Student: The target is the bacterial bleomycin resistance protein: MRQTVIPQLRVLSAERSLPFYVDGLGFSVDWQHQFEPGFPLFLQITREGQTLFLTEHTGDCEVGGAVYLIVPDVDECHRRFRANGVTPTEAPHDTPWGSREMSVTDPDGNRLRFATDAD

The starting nanobody, numbered sequentially along its chain, is: EVQLLESGGGLVQPGGSLRLSCAASGRTSRILLIGWFRQAPGKGREFVATIYTFIPATYYGDSVKGRFTISRDNSKNTAYLQMNSLRAEDTAVYYCAAPRIVKGVITGLESYAYWGQGTQVTVSS

This is the structural model for those sequences.
């Protein structure tokens, strides 16, 4: 079964945020929309089958959101993110509830937690 | 594909009100927003109002701010344009439209790929 929920995160500036998501984390921009030049952007981005919305619009959601992304190998994510200049807020570690997790924080304080479930 | 169908047009006296509907059908999950445009005789198309389907963002043209209100009912895949305090200069064919979602940047009038057939609004004393 594929993703059936698309989380939305508030960003203050897509221009500032997209290098983090695209160059740092390896997301691709599927599309971005603004009504006219200079208007707030609304974007869809995807990484390895996991899709997020990013919005510059006010009145919908606020910065400081959080998402939990289940991935096959969080240590591989860690290696790739570090190679791209991203330093995790929390490096990969085992949890007492049976996962291995890493946390990164975007320029606006949104938290993305990447986790691989233990056996 | 997406199909759009306007309804609710008619003849109204100045100062009156009308409510237009834009019903969407087909692949409605591909509709990012619905915009209303109008075209008076001998003029080009004028932006009236727009509403996103996924977020609570709306925008209005300067000539209708404060008089028109756009809303949506996603359970019916329908956008509404409430037009109050109508004036003779609001007389036009009103169209709803939606952009095509394509990879890359989607902006401006040329991005609108789906258009309804239009509904006539006539404001006459």
């Amino acid at each position: 079964m594929r993703q059936t929920v698309i989380p939305q995160l508030r960003v203050l500036s897509a221009e500032r945020s997209l290098p983090f998501y695209v160059d740092g984390l390896g997301f691709s921009v599927d599309w971005q929309h603004q009504f006219e030049p200079g208007f707030p952007l609304f974007l869809q981005i995807t990484r390895e089958g996991q899709t997020l919305f990013l919005t510059e619009h006010t009145g919908d959601c606020e910065v400081g959101g959080a998402v939990y992304l289940i991935v096959p190998d969080v240590d591989e994510c860690h290696r790739r993110f570090r190679a791209n200049g991203v330093t995790p807020t929390e490096a990969p570690h085992d949890t007492p509830w049976g996962s291995r997790e890493m946390s990164v924080t975007d320029p606006d304080g949104n938290r993305l937690r990447f986790a691989t479930d233990a056996d | 594909e997406v199909q759009l169908l306007e309804s609710g047009g008619g003849l109204v006296q100045p100062g009156g009100s009308l409510r237009l509907s834009c019903a969407a059908s087909g692949r409605t999950s591909r509709i990012l927003l619905i915009g209303w445009f109008r075209q008076a005789p001998g003029k080009g198309r004028e932006f009236v109002a727009t509403i996103y389907t996924f977020i609570p963002a709306t925008y209005y043209g300067d000539s209708v701010k404060g008089r028109f209100t756009i809303s949506r009912d996603n359970s019916k895949n329908t956008a509404y344009l409430q037009m109050n305090s109508l004036r003779a200069e609001d007389t036009a064919v009103y169209y709803c439209a939606a952009p095509r979602i394509v990879k890359g940047v989607i902006t401006g009038l040329e991005s609108y790929a789906y258009w309804g057939q239009g509904t006539q609004v006539t404001v006459s004393s």

Tutor: Every structure and binding change here is computed, not measured.

Student: Does phenylalanine in place of the binder's Ile101 give stronger binding than the starting design?

Tutor: No, predicted binding weakens. Ile101, in CDR3, rests against target Trp31. With phenylalanine no reliable complex emerges, so poor fit of the larger ring is only a guess.

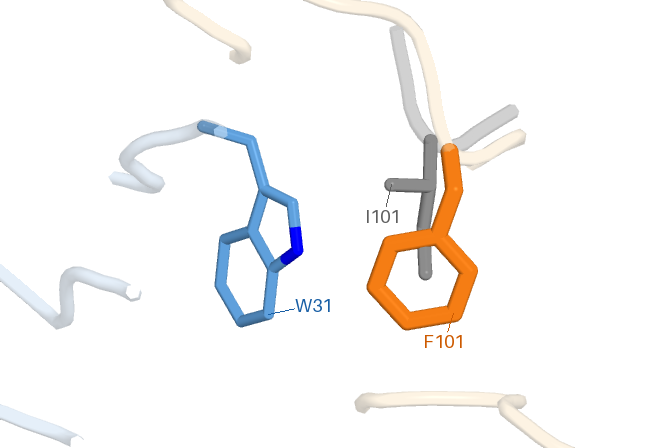
Phenylalanine (orange) in place of Ile101 (gray), beside target Trp31 (blue). Here and below, any dashes link polar atoms that lie close in one sampled model; some don't hold up in repeat predictions, and the text doesn't count them.

Student: Is serine in place of Leu33 worth it?

Tutor: Probably not; binding is predicted to fall. This CDR1 leucine lies against target His33, and the serine version has no dependable placement. A small polar group may cover that ring poorly.

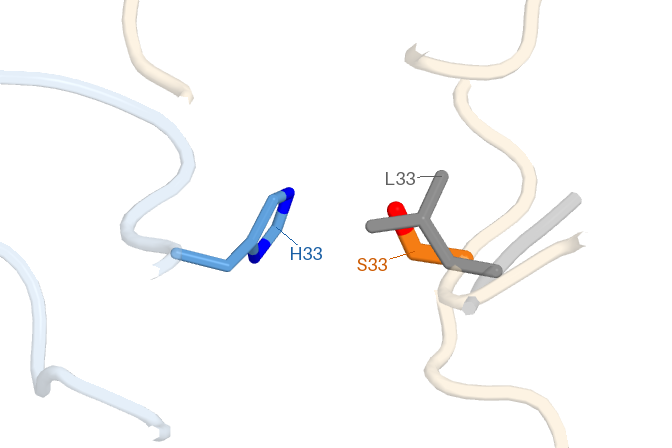
Serine in place of binder Leu33, beside target His33.

Student: Briefly: serine in place of Ala57, and binding?

Tutor: It improves in the prediction. This CDR2 position still touches target His57, and the added hydroxyl hydrogen-bonds to it, plausibly helping. Binder Tyr59 loses its own bond to that histidine but gains contact with target Phe35. This becomes the incumbent.

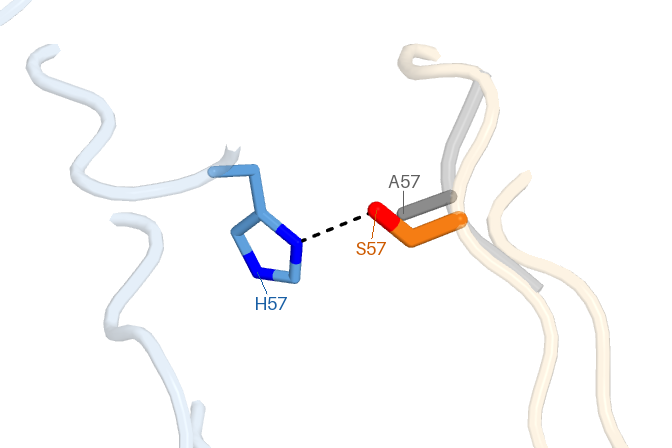
Serine in place of binder Ala57, beside target His57.

Student: Does valine in place of Thr107 make the binder stickier?

Tutor: No, it is predicted to be less sticky. The CDR3 threonine touches target Gln34 and hydrogen-bonds to its backbone. Valine, similarly shaped but without a hydroxyl, meets target Glu36 and Pro37 instead, perhaps a poorer setting for it.

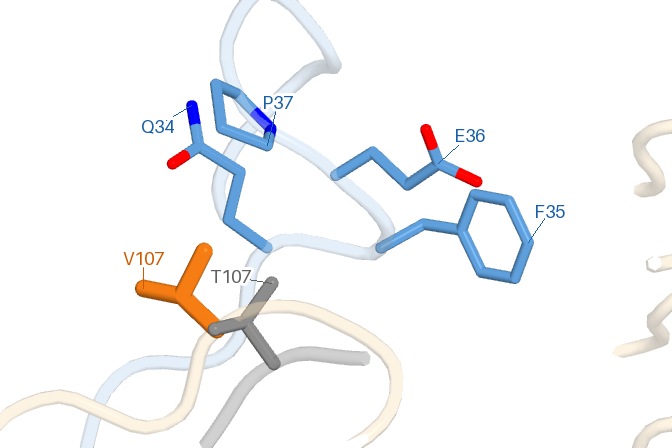
Valine in place of Thr107, near target Gln34, Glu36 and Pro37.

Student: Does valine in place of Leu33 bind more strongly than the incumbent?

Tutor: No, predicted binding is about level. Valine keeps the contact with target His33, suggesting a shorter branched hydrocarbon suffices. The incumbent stays.

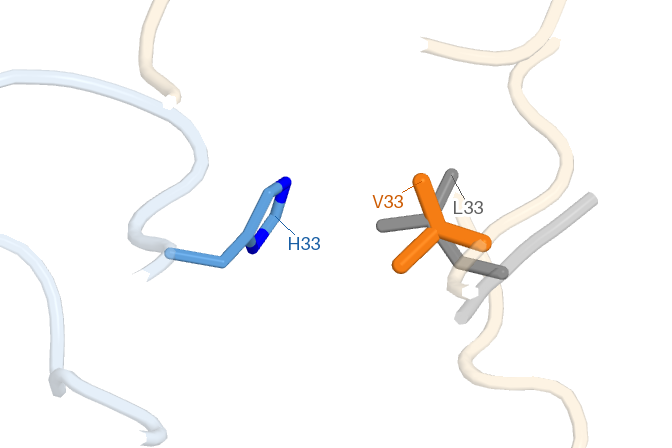
Valine in place of binder Leu33, beside target His33.

Student: Are serine in place of Leu33, asparagine in place of Pro56 and histidine in place of Thr107 worthwhile together?

Tutor: Probably not; a large drop is predicted. The originals contact target His33, Asp60 and Gln34 respectively, and the variant has no trustworthy arrangement. That serine already hurts alone, but the other edits' shares are unknown.

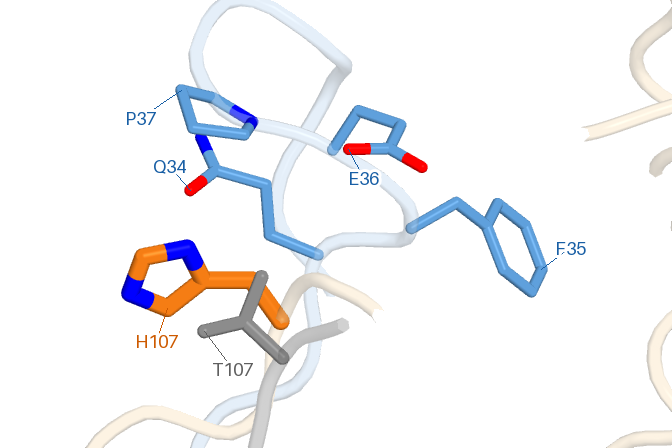
Histidine in place of Thr107, near target Gln34 through Pro37.

Student: Briefly: the effect of serine in place of Pro56?

Tutor: A large predicted improvement. The CDR2 proline merely leans on target Asp60, whereas serine hydrogen-bonds to it through both backbone and side chain. Proline lacks a backbone NH and a hydroxyl, so supplying donors for the carboxylate likely explains the gain. This is the new incumbent.

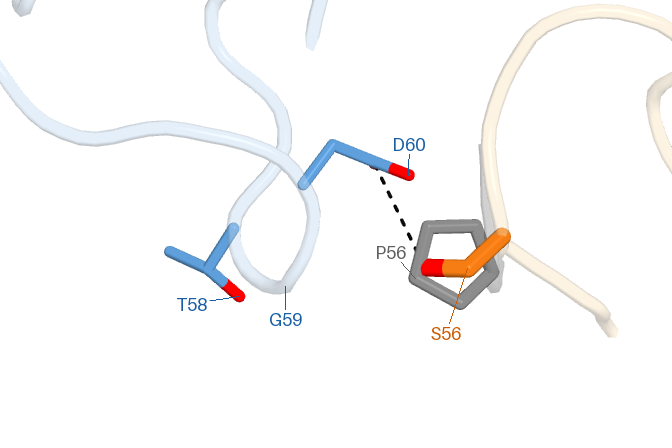
Serine in place of Pro56, near target Thr58, Gly59 and Asp60.

Student: Is the binder stickier with alanine in place of Ser57, serine in place of Thr107 and arginine in place of Leu109?

Tutor: No, less sticky by prediction. Alanine gives up the hydrogen bond to target His57, while Ser107 bonds to target Gln34 itself instead of its backbone. Arg109 forms a salt bridge with target Glu36, where leucine has no steady contact. Undoing the helpful serine may contribute, but the edits cannot be separated.

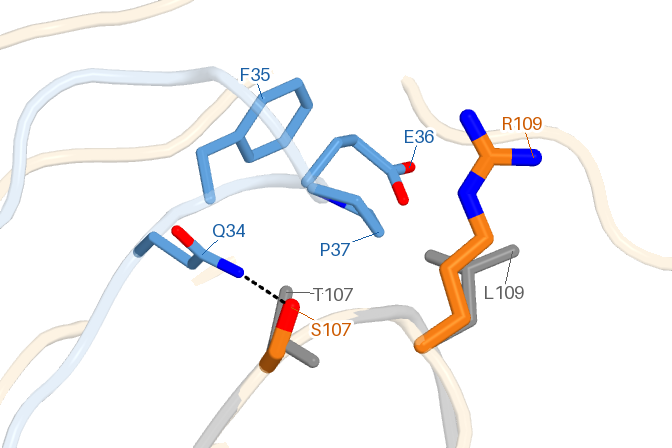
Serine in place of Thr107 and arginine in place of Leu109, near target Gln34 through Pro37.

Student: Do serine in place of Tyr59, methionine in place of Val105 and phenylalanine in place of Ile106 strengthen binding over the incumbent?

Tutor: No, predicted binding weakens sharply. Tyr59 touches target Phe35, Phe39 and His57. Val105 meets target Gln32, and Ile106 covers target His33 while pairing backbones with Gln32 and Gln34. No credible complex remains to show which edit matters.

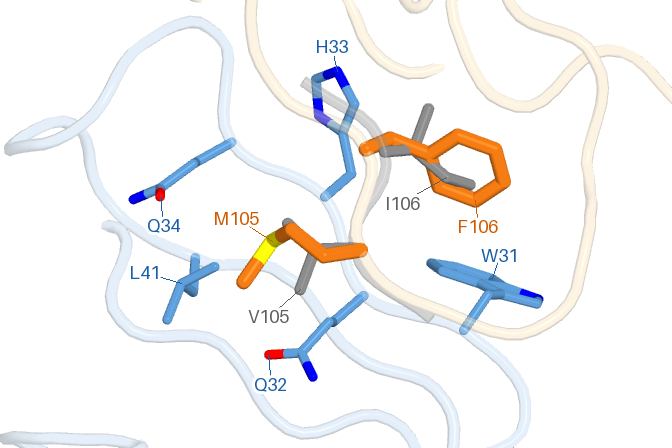
Phenylalanine in place of Ile106 and methionine in place of Val105, near target Trp31 through Gln34.

Student: Is it worth having lysine in place of Phe54, isoleucine in place of Pro99 and valine in place of Arg100?

Tutor: Probably, yes; a gain is predicted. Lys54 keeps phenylalanine's contacts with target Phe42 and Phe53, presumably through its hydrocarbon stem. Ile99 newly grazes target His33, and position 100 still has no steady partner. Binder Tyr52 and Gly104 gain hydrogen bonds to target His57 and Asp30 respectively. No single edit can take the credit, and all three enter the incumbent.

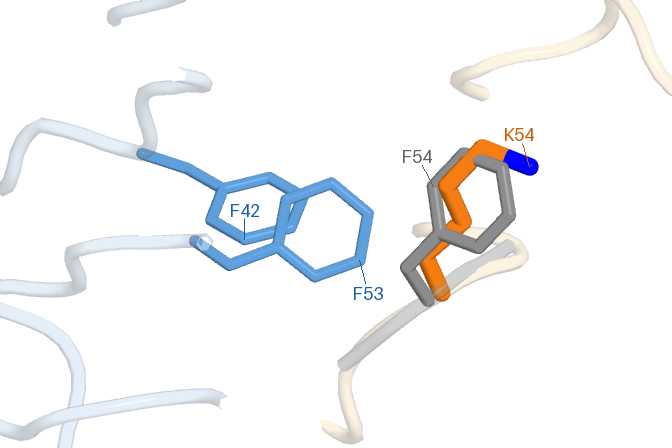
Lysine in place of Phe54, beside target Phe42 and Phe53.

Student: Briefly: serine in place of Ile55, glutamate in place of Val105 and alanine in place of Ile106?

Tutor: They greatly impair predicted binding. Position 55 keeps target Phe42 but loses His57 and Asp60. Glu105 still meets target Gln32, and Ala106 retains the backbone pairing but leaves target His33. Lost hydrophobic coverage is a plausible joint cause.

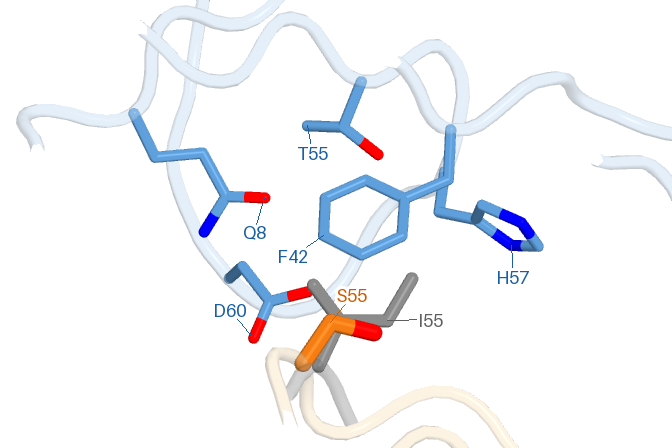
Serine in place of Ile55, near target Phe42, His57 and Asp60.

Student: Does leucine in place of Ile99 make it stickier?

Tutor: No, about equally sticky in the prediction. Leucine sits more fully against target His33, but binder Tyr52 and Ile106 lose hydrogen bonds to target His57 and Gln34 respectively. These changes may offset each other, and Ile99 stays.

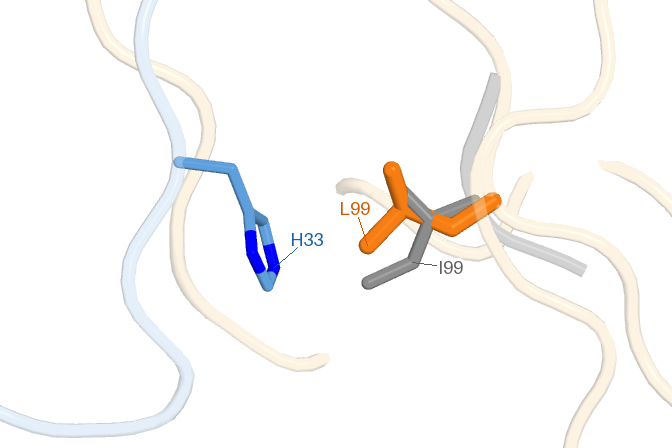
Leucine in place of Ile99, beside target His33.

Student: Does alanine in place of Leu33 bind more strongly than the incumbent?

Tutor: No, predicted binding is much weaker. Alanine touches target Phe35 instead of His33, though binder Ile99 closes on that histidine. With valine tolerated and serine not, the position seems to need some hydrophobic bulk.

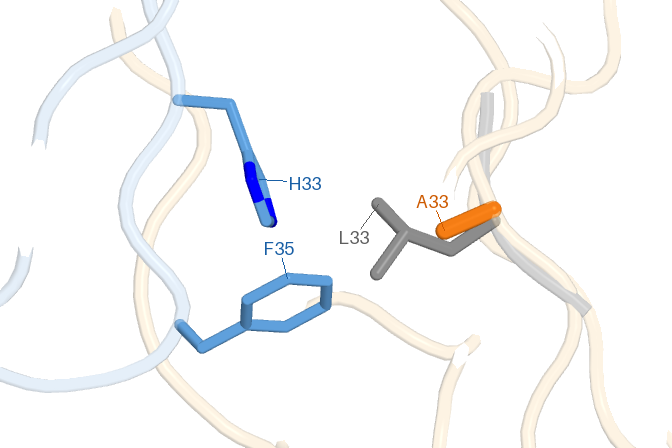
Alanine in place of binder Leu33, near target His33 and Phe35.

Student: How about lysine in place of Ile106? Worth it?

Tutor: Probably not; predicted binding falls. Lysine only brushes target His33 and Gln34, and the backbone pairing with Gln32 and Gln34 disappears. Binder Gly104 and Thr107 lose hydrogen bonds too, suggesting isoleucine helps seat CDR3 along the target's strand.

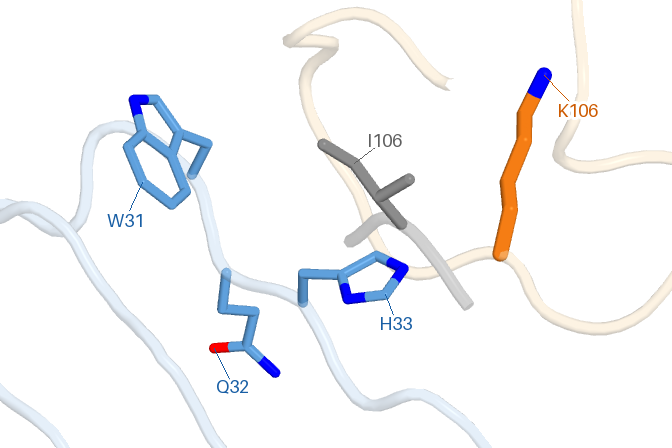
Lysine in place of Ile106, near target Trp31, Gln32 and His33.

Student: Briefly: lysine in place of Thr107, and binding?

Tutor: Essentially no predicted effect, so threonine stays. Lysine drops the bond to target Gln34's backbone and skims His33, while binder Ile106 gains contact with target Trp31. That bond therefore looks dispensable, and its loss alone does not explain valine's setback here.

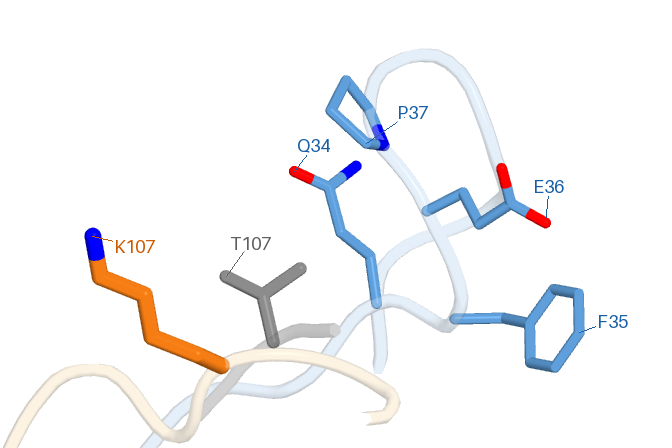
Lysine in place of Thr107, near target Gln34 through Pro37.

Student: Do tryptophan in place of Thr50, asparagine in place of Ile55 and asparagine in place of Ile106 make it stickier?

Tutor: No, far less sticky by prediction. Trp50 reaches target His57 as well as Phe35. Asn55 hydrogen-bonds to target Gln8 and Asp60 but leaves His57, and Asn106 adds a bond to target Gln32's backbone. Meanwhile binder Ser57 loses its bond to His57, and Tyr59 and Leu109 leave Phe35. The new polar contacts may not repay the disturbed packing, though no edit is isolated.

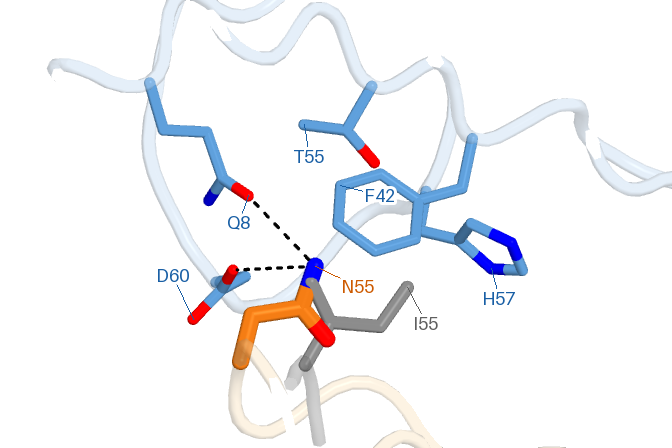
Asparagine in place of Ile55, near target Gln8, Phe42, His57 and Asp60.

Student: Which design is best overall?

Tutor: The incumbent carrying Lys54, Ser56, Ser57, Ile99 and Val100, predicted to bind far better than the start: EVQLLESGGGLVQPGGSLRLSCAASGRTSRILLIGWFRQAPGKGREFVATIYTKISSTYYGDSVKGRFTISRDNSKNTAYLQMNSLRAEDTAVYYCAAIVIVKGVITGLESYAYWGQGTQVTVSS

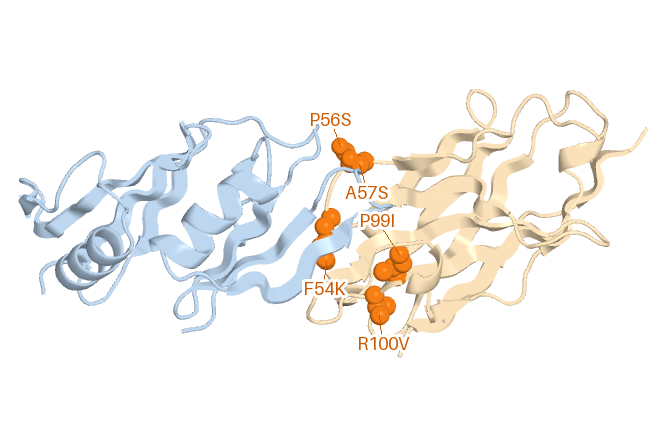
The final complex, with target pale blue, binder pale orange and side chains differing from the start as orange spheres.

Student: What does this target want from a binder?

Tutor: The predictions favor small hydrogen-bond donors in CDR2: serine at 56 for target Asp60, the clearest gain, and serine at 57 for target His57. They favor branched hydrophobic residues around the target's rings: leucine or valine at 33 and isoleucine at 106 against His33, and isoleucine at 101 against Trp31.

Binder residues 104 to 108 pair with the target's backbone between Asp30 and Phe35. Leu32, Tyr52, Ile55 and Tyr59 cover further aromatic surface, though none is edited alone.

The predictions argue against alanine or serine at 33, phenylalanine at 101, lysine at 106 and valine at 107. They also caution against trading packing for polar contacts, since new hydrogen bonds or a salt bridge do not guarantee a better design.